The target is BHb, from Cytophagales.

Target sequence: MNSGSSIYEVLGEEKIKVLVHHFYLYVAETPELRRLYPEKDLAPAEERLFLFLVHVFGGPSTYLEKRGHPMLRRRHFQWPIDEKMRNVWLNCMFKAMDQVEIETDIREALMNYFIKVANHMINR

Starting minibinder sequence: QLLARFEAMSDEEQKAFLRRYLPASQFRYLERYLEFVAERAERGDIDDDDLVDLALQANAASIPPEGGRGRVSSDEVFALILELLRRYAERR

All structures and binding outcomes described here were computed predictions, and none was measured.

## Round 1: I46D

The binder's Ile46 sat in a loop and only grazed target Arg74. The model suggested that I46D hindered recognition of the target, so the starting design remained the parent sequence. Asp46 found no steady partner, and binder Ala61 lost its backbone hydrogen bonds to target Ile7 and Val56. Another carboxylate in an already acidic stretch may have unsettled the loop.

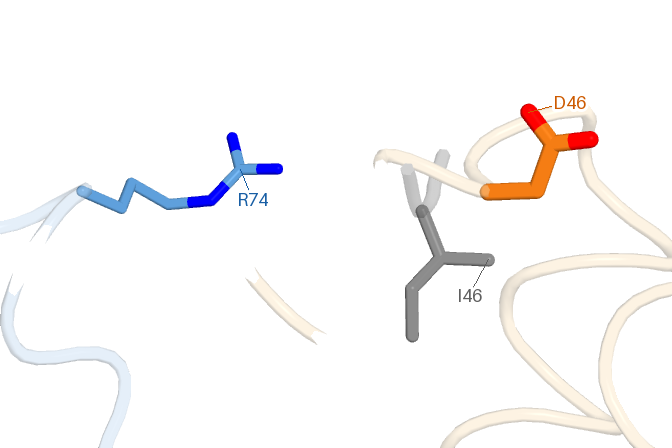
I46D beside target Arg74, with the old side chain gray, the new one orange and target residues blue. The close-ups each come from a single predicted structure, whose polar contacts are dashed; only those that persist from model to model count as bonds in the text.

## Round 2: I63S

Ile63, in the binder loop after helix 4, rested against target Ile7. Introducing I63S gave no real shift in predicted binding, and the edit was not kept. Ser63 made no lasting contact, and binder Ala61 lost its backbone bond to target Ile7, suggesting that both interactions were dispensable.

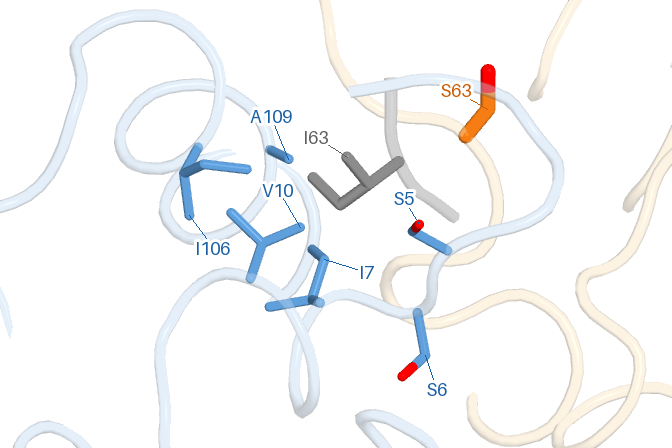
I63S near target Ser6, Ile7, Val10 and Ile106.

## Round 3: L22K

The binder's loop residue Leu22 lightly brushed target Ser3. With L22K, the binder ranked far below the parent sequence in predicted binding, and the edit was dropped. The variant could not be placed reliably on the target. So faint a contact does not explain this, though the leucine may have supported the binder's own fold in a way a charged lysine could not.

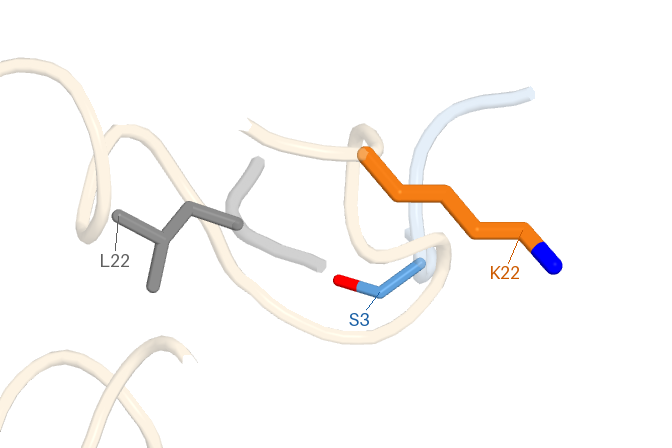
L22K near target Ser3, with the variant laid onto the parent sequence's pose.

## Round 4: R32S

Arg32, on binder helix 3, made only glancing contact with target Ser61, Leu64 and His69. R32S appeared beneficial to predicted binding and entered the parent sequence. Ser32 hydrogen-bonded to target His69 through both backbone and side chain, and binder Gln57 gained packing against target Phe52. A short hydroxyl group probably suited the nearby histidine better than a long, mobile arginine.

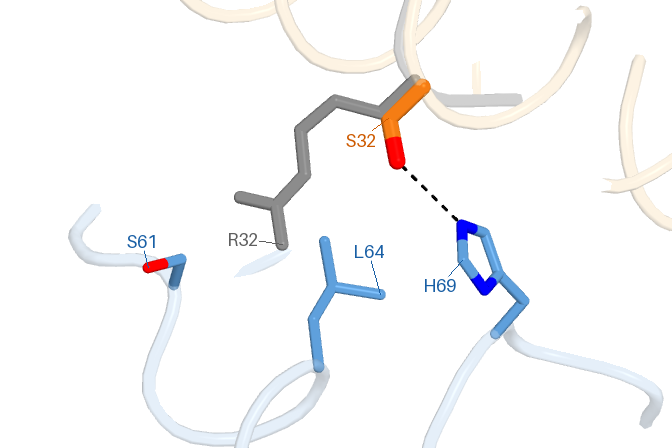
R32S with target Ser61, Leu64 and His69.

## Round 5: L56S

Leu56, on binder helix 4, lay against target Lys116 and His120. The L56S variant's computed binding was much weaker than that of the parent sequence, and it was discarded. Ser56 merely grazed target Tyr113, while binder Asp49 lost its packing against target Arg73 and binder Ala61 lost its backbone bonds. Serine was presumably too small and polar to cover the surface that leucine had buried.

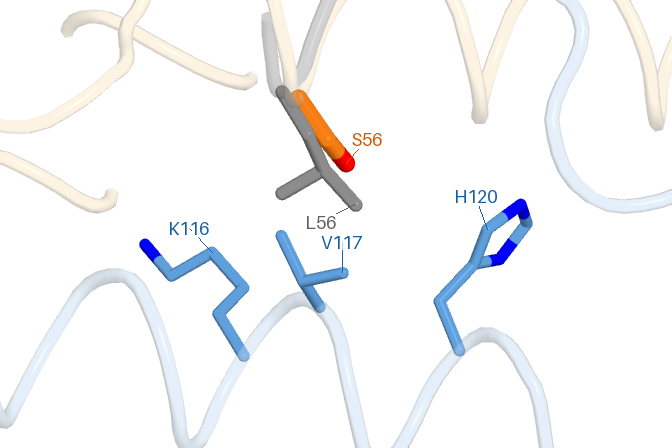
L56S facing target Lys116, Val117 and His120.

## Round 6: A60F

The binder's Ala60, just past helix 4, nestled against target Val56 and Tyr113. The model suggested that A60F impaired recognition, so alanine stayed. The ring additionally reached target Ile7, Phe57, Ala109 and Leu110, but binder Gln57 lost its packing with target Val56, and binder Ala61 lost its hold on target Val56 and Phe57. Although the patch was hydrophobic, the extra bulk likely displaced these neighbours.

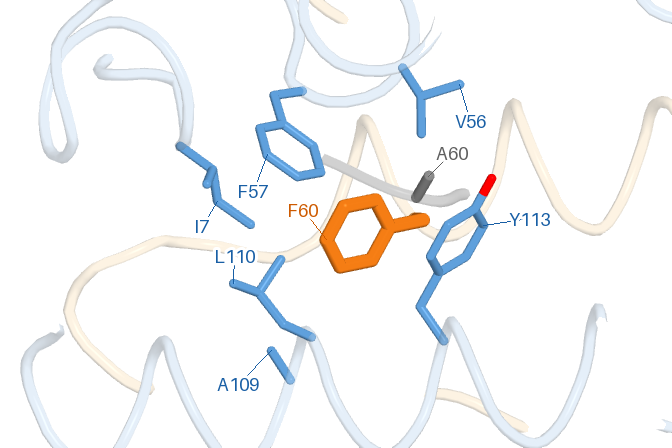
A60F among target Ile7, Val56, Phe57, Ala109, Leu110 and Tyr113.

## Round 7: Y29F

Tyr29, on binder helix 3, packed against target His55, Ser61 and Leu64 and hydrogen-bonded to the target backbone at Gly59 and Ser61. Introducing Y29F brought a decline in predicted binding, and tyrosine was retained. Phe29 touched target His55 and Gly58 but made no hydrogen bonds. Since only the hydroxyl was removed, it had probably anchored the ring to this target loop.

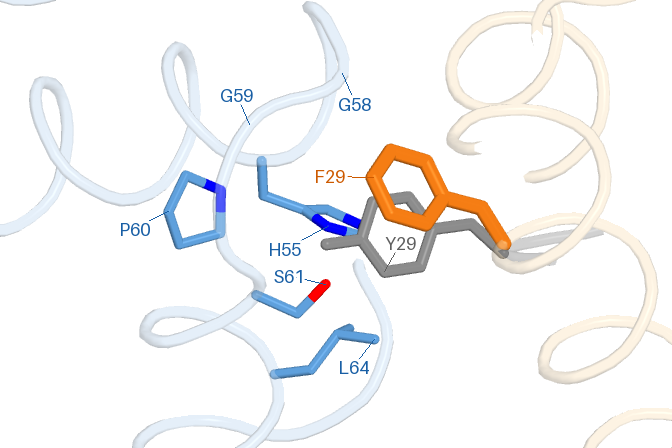
Y29F with target His55, Gly58 through Ser61, and Leu64.

## Round 8: P64K

Pro64, in a binder loop, leaned on target Ala109. With P64K, predicted binding ranked alongside that of the parent sequence, which stayed unchanged. Lys64 had no steady target contact, so the proline's packing seemed to contribute little.

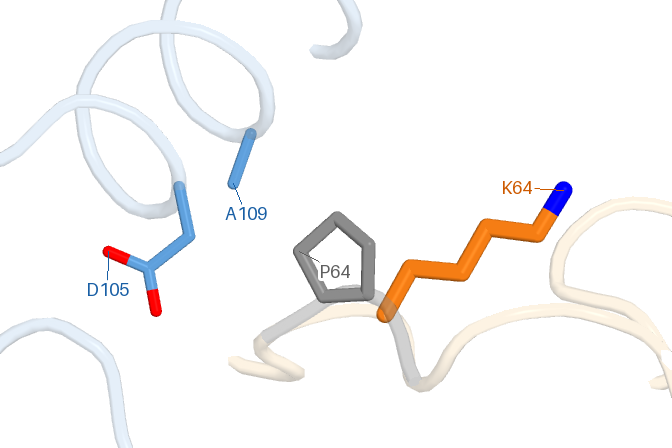
P64K near target Asp105 and Ala109.

## Round 9: I46M and S74P

Binder Ile46 grazed target Arg74, and Ser74, on binder helix 5, skimmed target Asn112 and Lys116. Together, I46M and S74P appeared inconsequential for predicted binding, and neither was kept. Met46 brushed target Met71 and Arg74, while Pro74 made no stable contact. Both positions looked peripheral, although opposing effects could have cancelled.

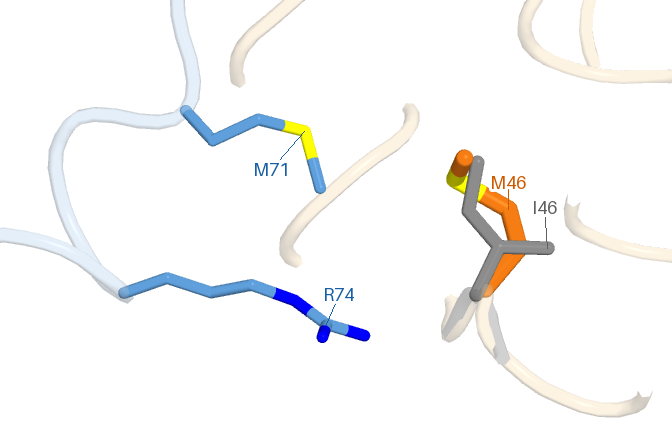
I46M beside target Met71 and Arg74.

## Round 10: Y33Q

Tyr33, on binder helix 3, hydrogen-bonded to target His55 and packed against the target's His55, His69 and Pro70. Modelled binding of the Y33Q variant was weaker than that of the parent sequence, and it was set aside. Gln33 kept only the His69 contact. Binder Tyr29 picked up interactions with target His55 and His69 but lost its bonds to target Gly59 and Ser61, suggesting that one ring had helped position the other.

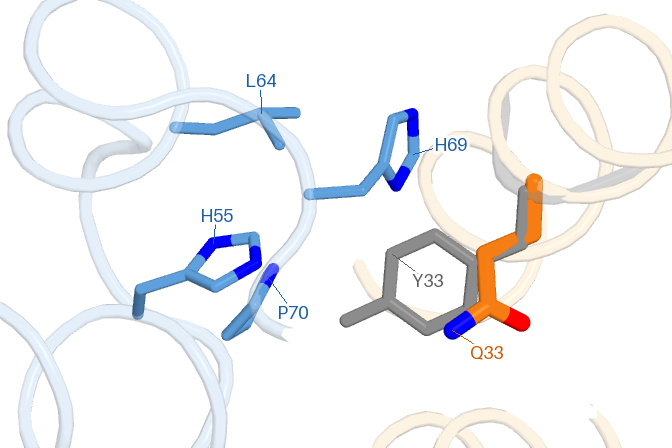
Y33Q with target His55, Leu64, His69 and Pro70.

## Round 11: D47E

The binder's loop residue Asp47 just reached target Arg74. The model suggested that D47E left recognition essentially unaffected, and it was not carried forward. Glu47 touched the arginine just as lightly, so the longer reach apparently added nothing.

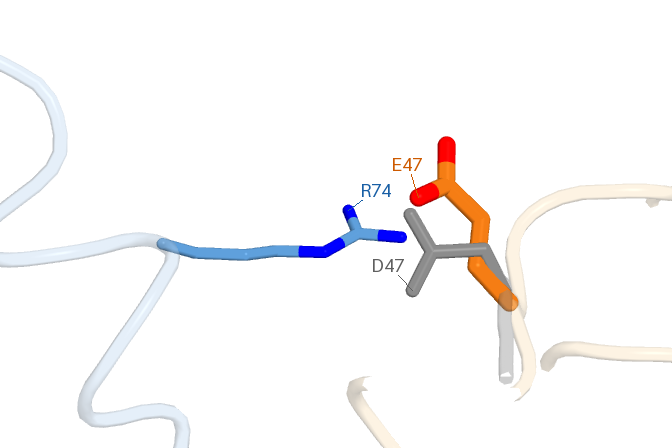
D47E beside target Arg74.

## Round 12: I63S

I63S came up again, now in the parent sequence carrying Ser32, where binder Ile63 lay against target Ser6, Ile7, Val10 and Ile106. Introducing it produced no appreciable shift in predicted binding, and isoleucine stayed. Ser63 only brushed target Met1, and binder Ala61 again lost its backbone bond to target Ile7. The contacts do not explain why so much packing was expendable.

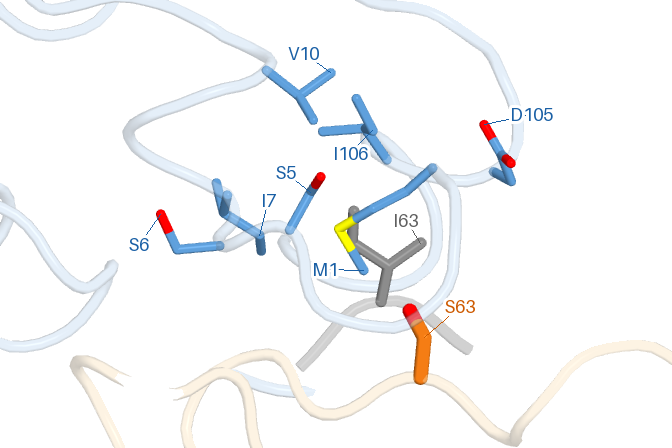
I63S near target Met1, Ser6, Ile7, Val10 and Ile106.

## Round 13: P64S

This edit replaced binder Pro64, still resting on target Ala109, with a small polar residue. With P64S, the binder was predicted to rank level with the parent sequence, and the edit was not adopted. Like lysine before it, serine found no steady partner, again pointing to a tolerant position.

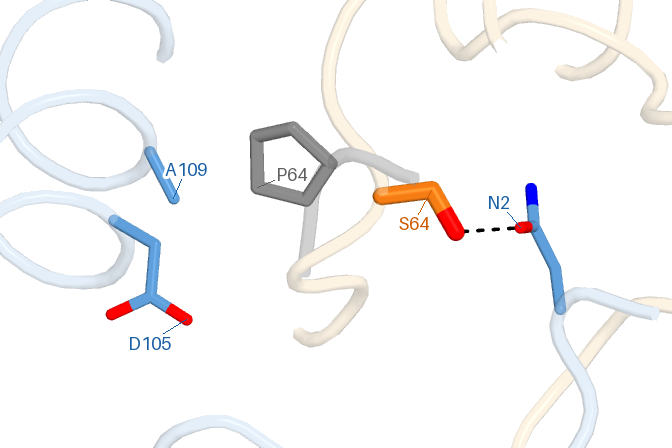
P64S near target Asn2, Asp105 and Ala109.

## Round 14: Y33S

Y33S removed the binder ring that lay against target His55, His69 and Pro70. It appeared detrimental to computed binding and was dropped. Ser33 scarcely reached His69, and binder Tyr29 shifted toward target His69 and Pro70, again giving up its bonds to target Gly59 and Ser61. As with glutamine, a polar group seemed no substitute for the aromatic ring.

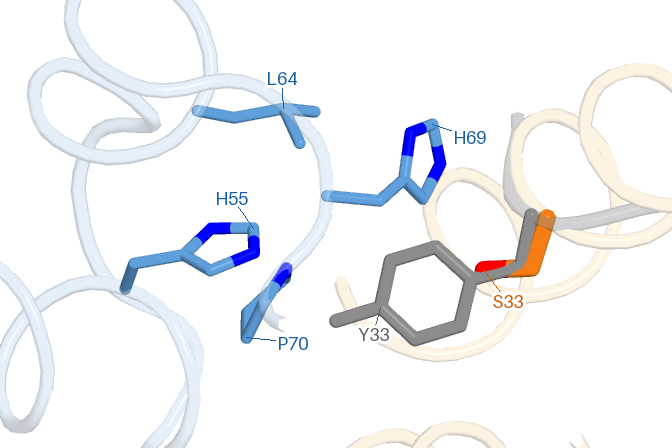
Y33S with target His55, Leu64, His69 and Pro70.

## Round 15: F36I and Q57M

Phe36, on binder helix 3, covered target His69 and Met71. Gln57, on binder helix 4, fitted among target Phe52, Val56, Pro70 and Tyr113, hydrogen-bonding to that tyrosine. With F36I and Q57M, predicted binding was far weaker than that of the parent sequence, and neither edit was kept.

Ile36 lost Met71, Met57 lost Tyr113, and binder Ser32 lost its side-chain bond to His69. Reduced aromatic cover and the missing amide could both have mattered, but their shares could not be separated.

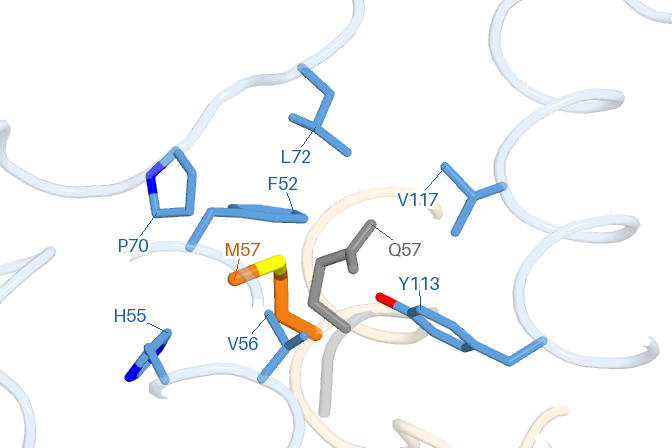
Q57M among target Phe52, Val56, Pro70 and Tyr113.

## Round 16: D50T

Asp50, on binder helix 4, packed against target Met71 and Arg74 and formed a salt bridge with the latter. The model suggested that D50T hindered recognition, so aspartate remained. Thr50 kept only the Met71 contact, while binder Phe36 lost its own packing with that methionine. Removing the charge opposite the arginine was the likeliest cause.

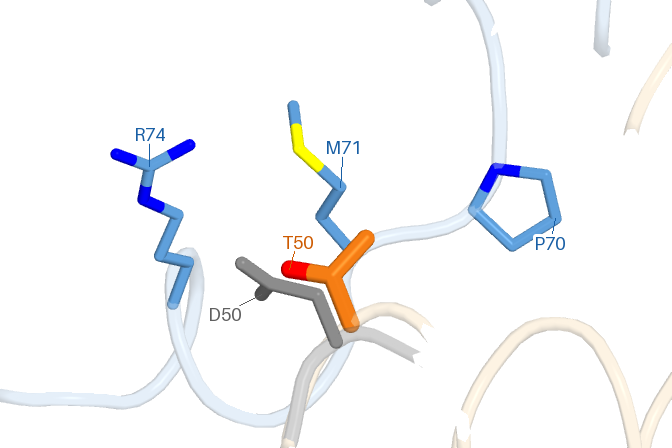
D50T with target Pro70, Met71 and Arg74.

## Round 17: A24P and A61P

Ala24, at the start of binder helix 3, had no steady target contact. Binder Ala61, in a loop, touched target Phe57 and made backbone hydrogen bonds with target Ile7 and Val56. Introducing A24P and A61P gave an improvement in predicted binding, and both joined the parent sequence.

Pro24 grazed target Ser3 and Gly4. Pro61 traded the backbone bonds for packing against target Ile7, Phe57, Ala109 and Tyr113, and binder Ile63 gained a backbone bond to target Ser5. Filling the hydrophobic patch may have helped, as may backbone stiffening by either proline, but neither edit was tested alone.

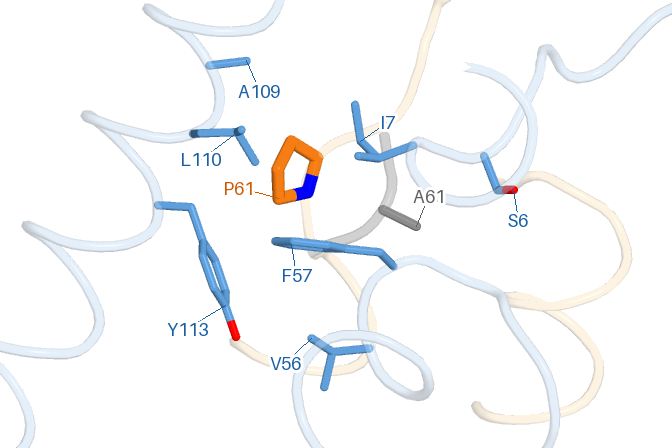
A61P among target Ile7, Val56, Phe57, Ala109 and Tyr113.

## The final design

The best design overall carried A24P, R32S and A61P and was predicted to bind better than the start, with a confidently modelled interface.

Final sequence: QLLARFEAMSDEEQKAFLRRYLPPSQFRYLESYLEFVAERAERGDIDDDDLVDLALQANAPSIPPEGGRGRVSSDEVFALILELLRRYAERR

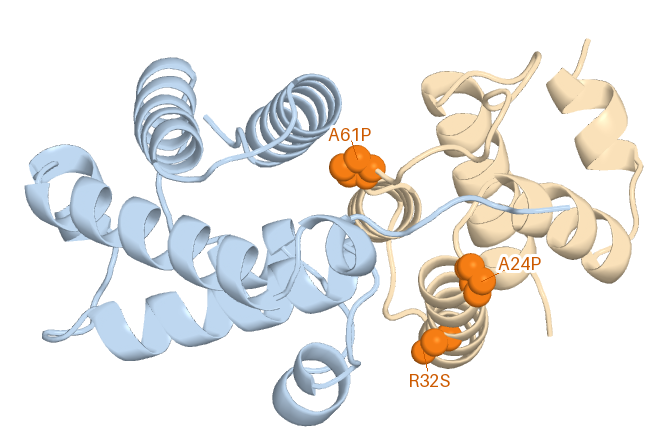
The final complex, with the target pale blue, the binder pale orange and side chains that differ from the start as orange spheres.

## What this target wants

On binder helix 3, the predictions favored Tyr29, whose hydroxyl bonded to the target backbone from Gly59 to Ser61, a small hydrogen-bonding Ser32 beside target His69, and an aromatic Tyr33 against target His55, His69 and Pro70. On helix 4, they favored an acidic Asp50 opposite target Arg74 and a hydrophobic Leu56 against target His120. Keeping binder Phe36 and Gln57 and adding prolines at 24 and 61 were also favored, though each was judged only as a pair.

The predictions argued against trimming those aromatic, acidic and hydrophobic anchors, crowding binder position 60 with a large ring, or placing lysine at 22 or aspartate at 46. Binder positions 47, 63 and 64 tolerated the edits tried but offered no predicted gain.